The starting design was a nanobody, a single-domain antibody that usually meets its target through three loops, CDR1, CDR2 and CDR3. Its target was a phage tail assembly chaperone-like domain-containing protein. Each substitution was tried on the best design so far, called the baseline. Every structure and every outcome described here was computed from a modelled interface, not measured at the bench. Binder residues are numbered sequentially along the chain shown, not by an antibody scheme.

Target sequence: MARYKTVATPDGQTNVEIVGDELAALEASEAAYEAGRVDRAMAVMRDQRNKKLAECDWWSCSDSPTMTDEQTTYRQALRDLPATVPTPPVDDIDAMENWPTWPDKP

Starting nanobody: QVQLVESGGGLVQAGGSLRLSCAASGFTLSRYGMAWYRQAPGKEREWVAAINSSGSTTRYADSVKGRFTISRDNAKNTVYLQMNSLKPEDTAVYYCNVEVEDSYGDFRYYWGQGTQVTVSA

In silico complex, binder last:
Amino acid sequence: MARYKTVATPDGQTNVEIVGDELAALEASEAAYEAGRVDRAMAVMRDQRNKKLAECDWWSCSDSPTMTDEQTTYRQALRDLPATVPTPPVDDIDAMENWPTWPDKP
Amino acid sequence: QVQLVESGGGLVQAGGSLRLSCAASGFTLSRYGMAWYRQAPGKEREWVAAINSSGSTTRYADSVKGRFTISRDNAKNTVYLQMNSLKPEDTAVYYCNVEVEDSYGDFRYYWGQGTQVTVSA
């Protein structure tokens, strides 16, 4: 995809096409910006997952009742989440509102 | 101490197969999901496949679906990536990755050192 920049000349200004190494650097910067949206979504999800685990950490305390199968499954699903979620659909705002599917807390 | 050691890489002709192994130590693998990533020269590391803690759920990048199979043997603390119908574009260093909860409840990423896969035309 062609890119242009405005440059000053003795007679004013003109547009020149960005090519070669400069074009490659611009394209890399654009890709890094887009890649950052996915990474930020994953980081937000990991923070929420950690908070949800913290909310139920007391289930595994030695002076608490033995965790039920449902509690054990819930905590395991939370630990598995970053390895198994689909890529955040960052270009689709409606899909992002439903991403990820959180396990139901017992 | 958490360690991941990949093995099984090598040079193979296009259309061939390799099986990668990721041997884990220092943690109980059966409590965690695992993933394979790869990085070709000059490119960013990309996700390839993932498997949940029990092995009941697997996911694959579109570029490898139908050709690669992730599996695990929790008794051996090992995750595998069976790679069939290999193409030159599969050439990369392959890494396994785990996010492990420490004794304070904090999650930490661990990566292996990688194993080179080279697919010749």

The model could not place this starting design on the target with any confidence. No contact could therefore be assigned to its residues, and the first candidates had to be judged without a trustworthy picture of the interface.

## Candidate 1: p.Asn52Asp

The first candidate replaced Asn52, in CDR2, with aspartate, and it was predicted to be harmless, ranking level with the baseline. The starting design stayed in place. The change swapped a neutral polar side chain for a negatively charged one of similar size. Neither version had a dependable placement, so nothing could be said about what residue 52 met on the target.

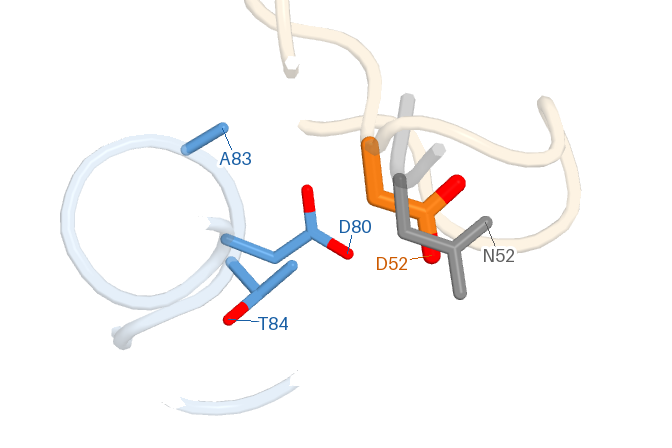
Close-up of p.Asn52Asp in the binder, with target residues Asp80, Ala83 and Thr84 drawn; the old side chain is gray, the new one orange and the target blue. Here and below, any dashes link polar atoms that lie close in one sampled model; the description keeps to bonds found in a majority of the models.

## Candidate 2: p.Arg59Ile

With Arg59 of CDR2 changed to isoleucine, the candidate ranked worse than the baseline and was set aside. The substitution removed a long, positively charged side chain and put a shorter, greasy one in its place. Arginine can form hydrogen bonds that isoleucine cannot, which may have mattered. With neither version reliably placed, though, no contact was available to support that inference.

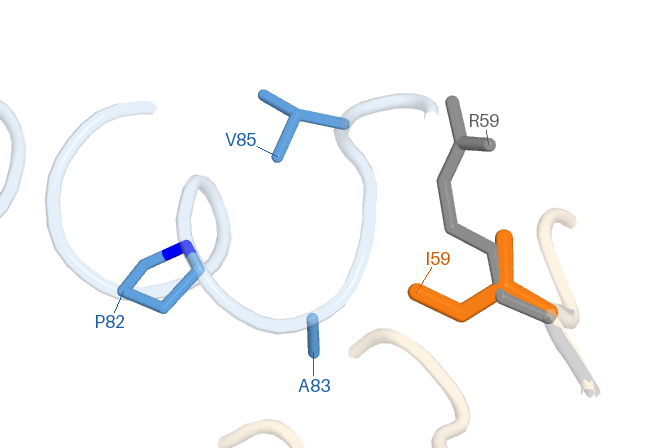
Close-up of p.Arg59Ile, with the old binder laid onto the new pose and target residues Pro82, Ala83 and Val85 drawn.

## Candidate 3: p.Glu99Tyr

Replacing Glu99 of CDR3 with tyrosine was expected to hurt: the candidate underperformed the baseline in silico, and the glutamate was kept. A negative charge had given way to a bulky aromatic ring. The loss of that charge was one possible cause, but without a trusted placement before or after, the model offered no contact to confirm it.

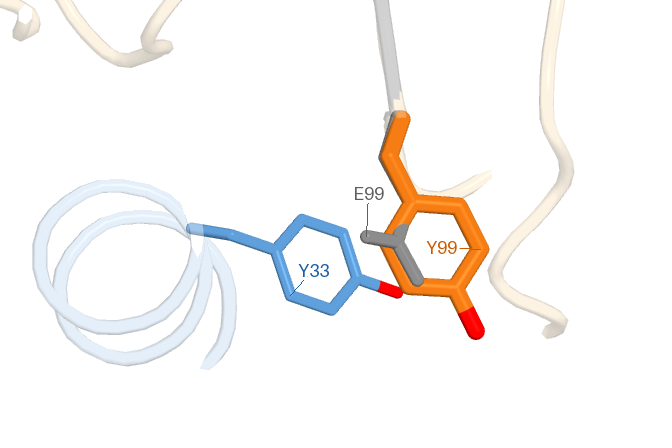
Close-up of p.Glu99Tyr, with the old binder laid onto the new pose and target residue Tyr33 drawn.

## Candidate 4: p.Arg59Tyr

This candidate returned to position 59 in CDR2, now with tyrosine instead of arginine, and it too was predicted to bind worse than the baseline, which did not change. Tyrosine, unlike isoleucine, can form a hydrogen bond, yet it lacks arginine's charge and reach. Both replacements lost that charge, so it may have been useful here. Again, the uncertain placements left this untested.

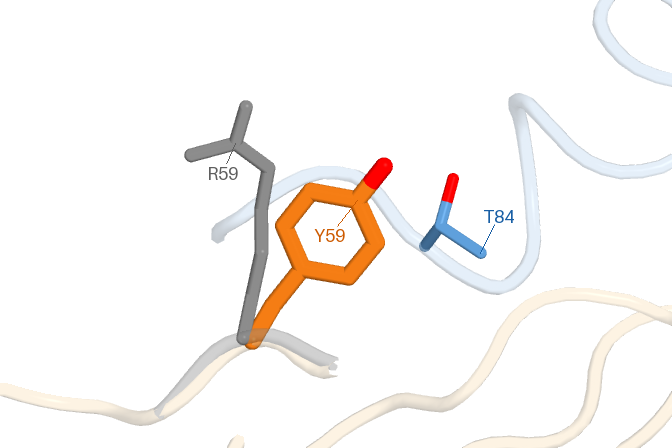
Close-up of p.Arg59Tyr, with the old binder laid onto the new pose and target residue Thr84 drawn.

## Candidate 5: p.Tyr109His

Tyr109, in CDR3, became histidine, and the candidate was predicted to bind far better than the baseline, so it became the new one. The binder could now be placed with more confidence. His109 itself only grazed the target's Arg46. Histidine is smaller and more polar than tyrosine, but so slight a contact does not explain so large a gain.

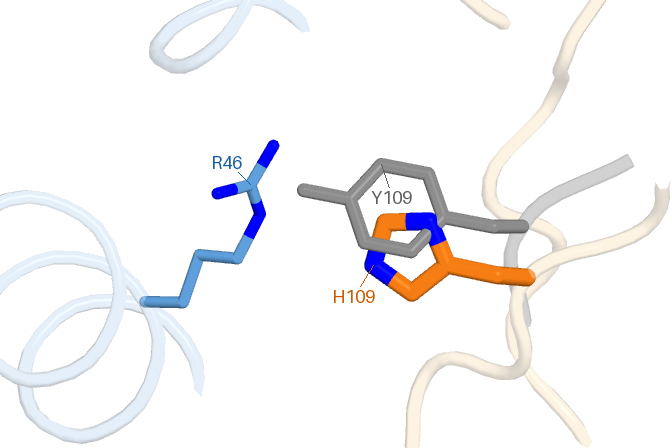
Close-up of p.Tyr109His, with target residue Arg46 drawn.

## Candidate 6: p.Met34Asp

The substitution of aspartate for Met34, in CDR1, was predicted to be harmful, and the baseline carried on unchanged. Neither side chain held a lasting contact with the target. Elsewhere, the binder's Arg59 gained a hydrogen bond from its side chain to the backbone of target Thr84 but no longer rested against target Val85. That exchange does not clearly account for the worse ranking.

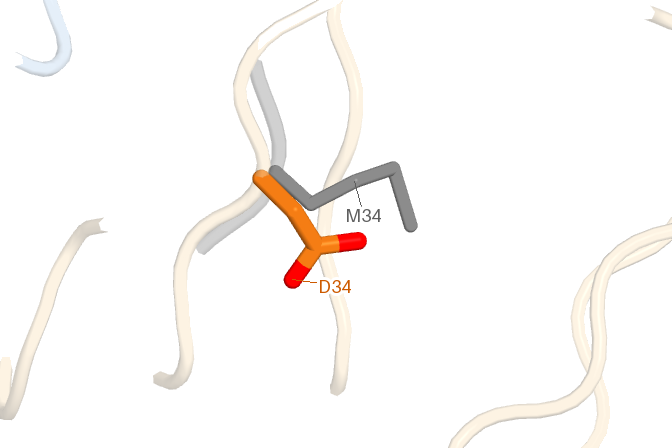
Close-up of p.Met34Asp, with no target residue near enough to be drawn.

## Candidate 7: p.Gly33Lys

Gly33, also in CDR1, was changed to lysine, and the candidate ranked far worse than the baseline, so glycine remained. In the baseline, Gly33 lightly met Asp80 and Ala83 of the target. With lysine, the confident placement was lost. Opposite charges might have drawn lysine toward Asp80, so the likelier problem was size: a long side chain had to fit where there had been none.

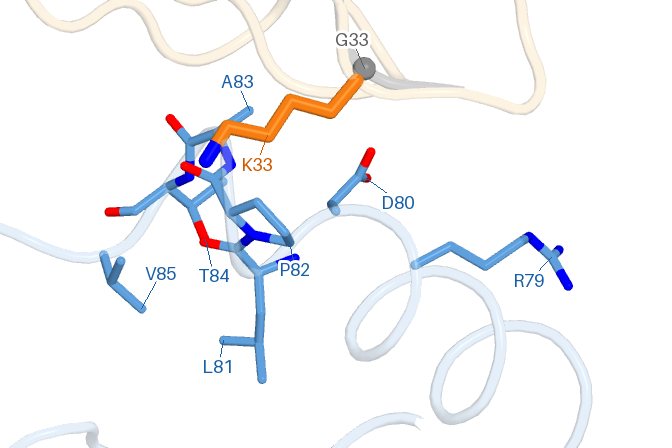
Close-up of p.Gly33Lys, with the variant laid onto the earlier design's pose and target residues Arg79, Asp80, Leu81, Pro82, Ala83, Thr84 and Val85 drawn.

## Candidate 8: p.Ser53Lys

In CDR2, lysine took the place of Ser53. The candidate underperformed the baseline by a wide margin in silico and was not carried forward. Ser53 had used its side chain to hydrogen-bond with target Gln76 and Asp80, and its backbone had made another hydrogen bond to Asp80. None of these could be assigned once the placement became unreliable. Lysine's much greater length probably disturbed this close, polar fit.

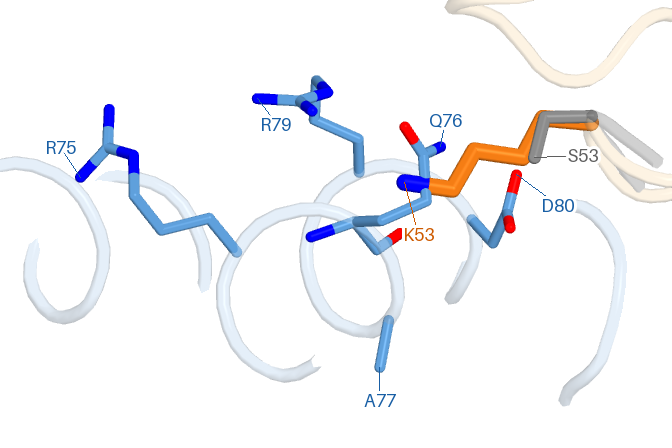
Close-up of p.Ser53Lys, with the variant laid onto the earlier design's pose and target residues Arg75, Gln76, Ala77, Arg79 and Asp80 drawn.

## Candidate 9: p.Phe107Tyr

Tyrosine in place of Phe107, in CDR3, ranked about level with the baseline, which was retained. Phe107 had lain against Arg49, Asn50, Leu53 and Arg79 of the target. Tyr107 kept all of these neighbors except Arg49. The two side chains share an aromatic ring and differ by one hydroxyl group, which probably explains why so little changed.

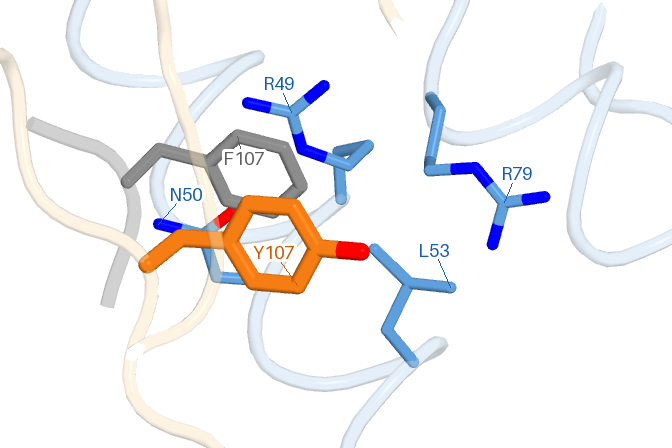
Close-up of p.Phe107Tyr, with target residues Arg49, Asn50, Leu53 and Arg79 drawn.

## Candidate 10: p.Thr57Val

When Thr57 of CDR2 was exchanged for valine, the result was predicted to be harmless, with no real movement in rank and no change of baseline. Both side chains sat against the target's Thr84. Valine has nearly the same size and shape as threonine but no hydroxyl, so this contact seemed to depend more on shape than on polarity.

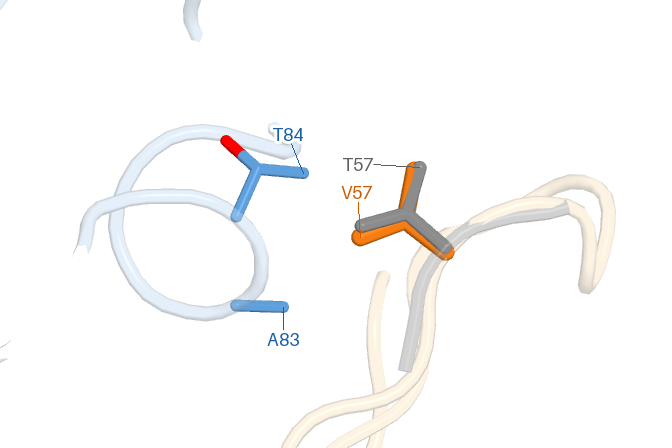
Close-up of p.Thr57Val, with target residues Ala83 and Thr84 drawn.

## Candidate 11: p.Gly33Ala

Position 33 in CDR1 was tried again, this time with alanine replacing glycine. The candidate outperformed the baseline in silico and took its place. Ala33 kept the same light contact with target Asp80 and Ala83. Meanwhile, the binder's Arg59 lost both its side-chain hydrogen bond to the backbone of target Val85 and its packing there. Alanine adds only a methyl group, which the site evidently had room for, but the contacts do not show why the ranking improved.

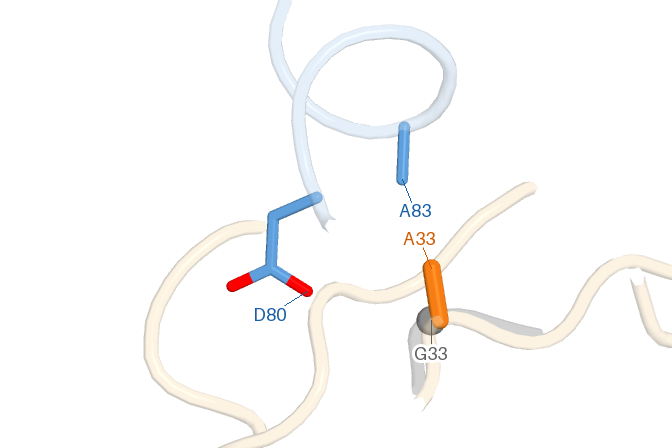
Close-up of p.Gly33Ala, with target residues Asp80 and Ala83 drawn.

## Candidate 12: p.Glu101Val

Valine was substituted for Glu101, in CDR3, and the candidate was predicted to bind worse, leaving the baseline as it was. Glu101 had stood near Asp57 of the target, two negative charges that should repel each other. Val101 made no lasting contact. Relieving the repulsion might have been expected to help, so the listed contacts do not explain this result.

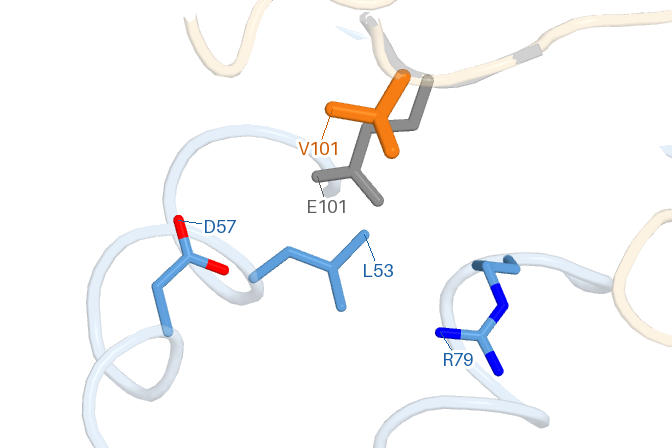
Close-up of p.Glu101Val, with target residues Leu53, Asp57 and Arg79 drawn.

## Candidate 13: p.Arg31Lys

The change from Arg31 to lysine in CDR1 made no meaningful difference to the predicted ranking, and arginine was kept. In both versions, the backbone of residue 31 hydrogen-bonded with target Gln76 and Arg79, while its positive side chain lay near the positive Arg79. Lysine preserved the charge, and the backbone bonds did not rely on the side chain, a likely reason for the tie.

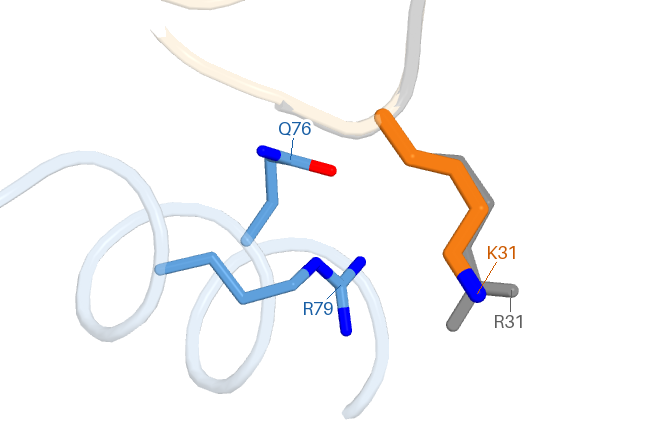
Close-up of p.Arg31Lys, with target residues Gln76 and Arg79 drawn.

## Candidate 14: p.Ile51Phe

Phenylalanine replaced Ile51, in CDR2, and was expected to hurt; the candidate ranked worse and the baseline stood. Ile51 had brushed against target Ala83, whereas Phe51 brushed against Thr84, and the whole binder shifted. Ala33 now rested on target Asp80 and Ala35 on Ala83, while Trp47 hydrogen-bonded to the backbone of Ala83. In exchange, Arg31 lost its backbone bonds to Gln76 and Arg79, and Ala50 lost its packing on Ala83. The larger ring may have forced the shift.

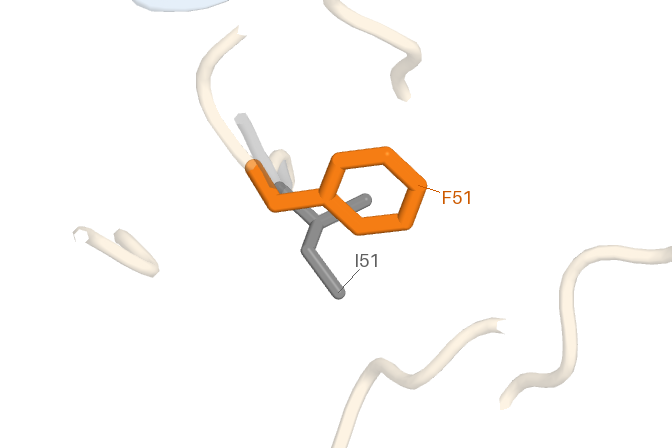
Close-up of p.Ile51Phe, with the old binder laid onto the new pose and no target residue near enough to be drawn.

## Candidate 15: p.Phe107Leu

Leucine at position 107 of CDR3, replacing phenylalanine, was predicted to bind far better than the baseline, and this version became the new one. Leu107 kept its packing on target Arg49 and Leu53 but gave up Asn50 and Arg79. At the same time, the binder's Arg59 gained side-chain hydrogen bonds to the backbone of Pro82 and Val85 and settled against Ala83. Glu101 also no longer sat near the like-charged Asp57. A smaller, flexible greasy side chain may have let the surroundings settle more favorably.

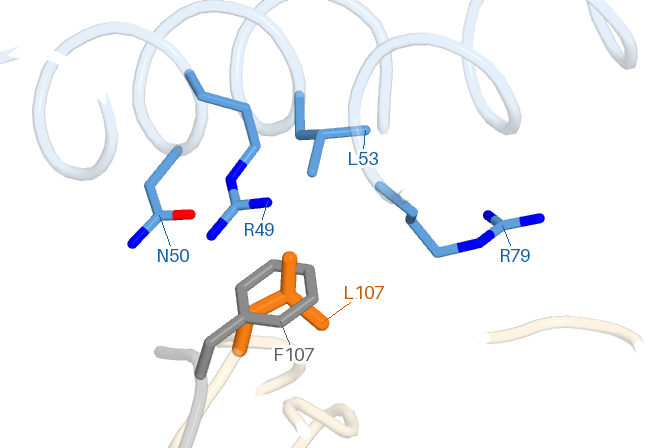
Close-up of p.Phe107Leu, with target residues Arg49, Asn50, Leu53 and Arg79 drawn.

## Candidate 16: p.Ala50Tyr

Ala50, in CDR2, was replaced by tyrosine, which was predicted to be strongly harmful, so alanine was kept. Ala50 had fitted against the target's Ala83, one small side chain beside another. With tyrosine, the model could no longer place the binder confidently. The bulky ring was probably too large for the space.

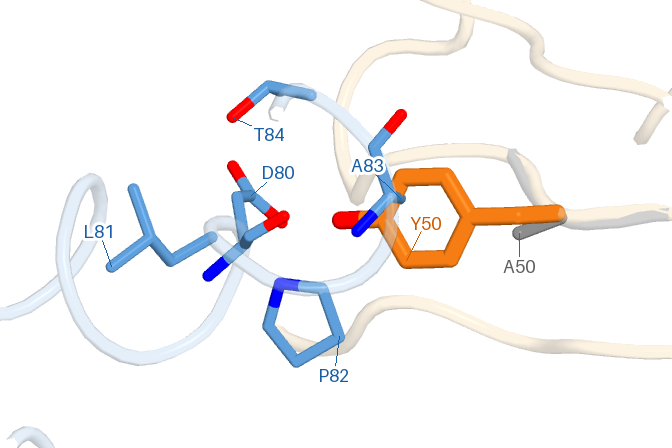
Close-up of p.Ala50Tyr, with the variant laid onto the earlier design's pose and target residues Asp80, Leu81, Pro82, Ala83 and Thr84 drawn.

## Candidate 17: p.Asn52Asp

The substitution of aspartate for Asn52 in CDR2 was repeated on the improved baseline, and once more it ranked level, leaving that baseline in place. This time there were contacts to compare. Both side chains lay against target Asp80 and Thr84, but aspartate also brought a negative charge close to the negative Asp80. Repulsion would be expected to cost something; perhaps the retained packing offset it.

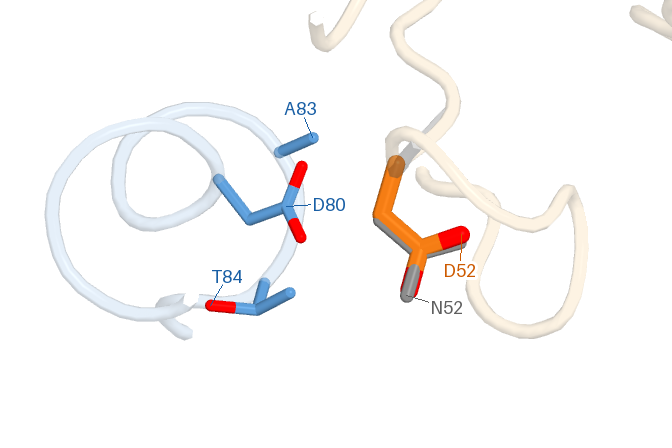
Close-up of p.Asn52Asp on the later baseline, with target residues Asp80, Ala83 and Thr84 drawn.

## Candidate 18: p.Glu101Arg

Glu101 of CDR3 was changed to arginine, reversing its charge, and the candidate ranked far worse than the baseline, which was kept. In the baseline, Glu101 lightly touched Arg79 of the target, a pairing of opposite charges. Arginine would have set two positive charges near each other, a plausible reason for the loss of a confident placement.

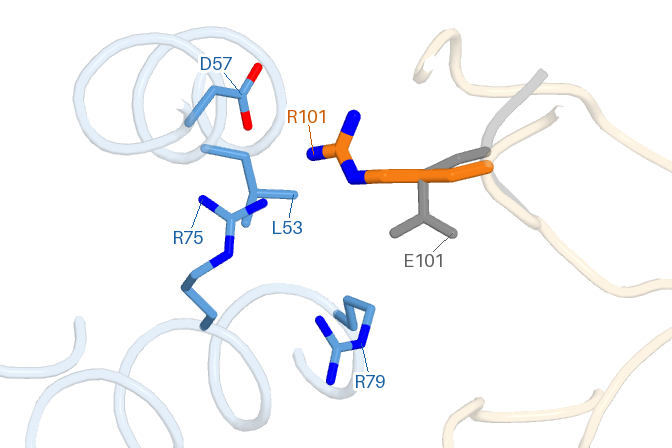
Close-up of p.Glu101Arg, with the variant laid onto the earlier design's pose and target residues Leu53, Asp57, Arg75 and Arg79 drawn.

## Candidate 19: p.Thr57Pro

Proline in place of Thr57, in CDR2, was predicted to bind worse than the baseline, and threonine was retained. Pro57 still lay against target Thr84, but the binder's Asn52 lost its own packing on that residue. Proline stiffens the backbone, which may have disturbed the neighboring part of the loop even though the direct contact survived.

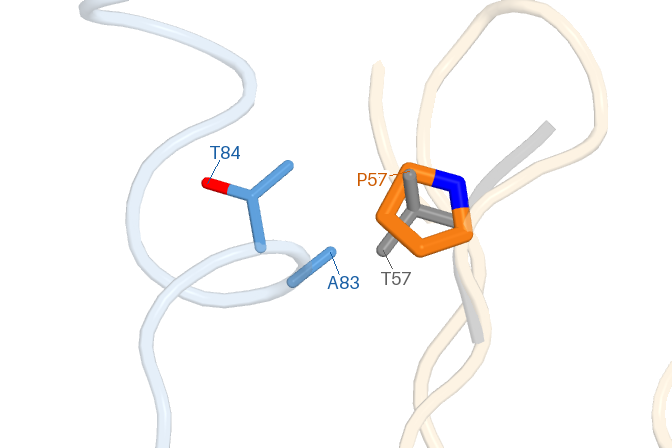
Close-up of p.Thr57Pro, with target residues Ala83 and Thr84 drawn.

## The final design

The best design overall was the baseline set by candidate 15. It carried three substitutions, p.Gly33Ala, p.Phe107Leu and p.Tyr109His, and was predicted to bind far better than the starting nanobody, this time with a confident interface.

Final nanobody: QVQLVESGGGLVQAGGSLRLSCAASGFTLSRYAMAWYRQAPGKEREWVAAINSSGSTTRYADSVKGRFTISRDNAKNTVYLQMNSLKPEDTAVYYCNVEVEDSYGDLRHYWGQGTQVTVSA

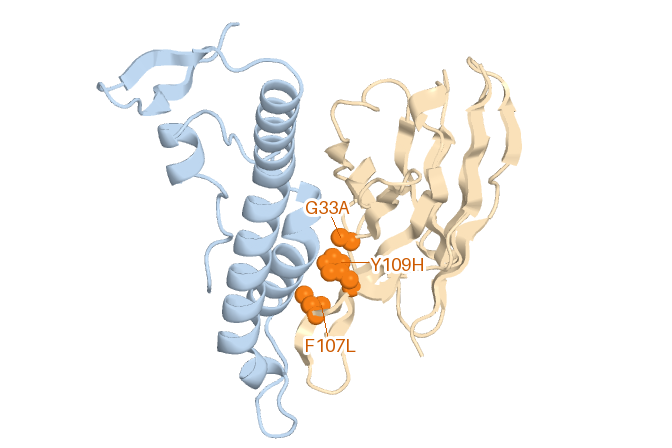
The whole final complex, with the target in pale blue, the binder in pale orange and the side chains that differ from the start shown as orange spheres.

## What this target wants from a binder

The predictions favored a binder whose CDR2 lay along target residues Gln76 to Val85, with CDR3 reaching Arg46, Arg49 and Leu53. In CDR2, the small Ala50 fitted against Ala83, and the short, polar Ser53 hydrogen-bonded with Gln76 and Asp80. The large replacements tried at these two positions were strongly disfavored. Position 57 suited a compact side chain against Thr84, either threonine or valine, but not proline. Position 52 accepted asparagine or aspartate equally.

Arginine was the best choice tried at position 59. In the final model it hydrogen-bonded to the backbone of Pro82 and Val85 and packed on Ala83 and Thr84. Its two replacements were judged before a reliable placement existed, so the link between those contacts and their poorer rankings remains an inference.

In CDR1, position 33 needed to stay small: alanine ranked above glycine, while lysine was strongly disfavored. Position 31 held Gln76 and Arg79 through its backbone and accepted either arginine or lysine. Tyr32 packed on Arg79 but was never varied.

In CDR3, the target's arginines appeared to favor negative charge. Glu99 formed salt bridges with Arg46 and Arg49 in the final model, and replacing it had ranked worse, although that test also came before a confident placement. Glu101 outranked both valine and, by more, arginine. At position 107, leucine against Arg49 and Leu53 was preferred to either aromatic residue tried. Histidine at 109 brought a large predicted gain that its faint contact does not explain, so it is better kept than treated as a general rule.

For further designs, the predictions favor keeping side chains small where the loops sit close to Asp80 and Ala83, keeping acidic residues near the arginines, and avoiding added positive charge beside Arg79 at position 101.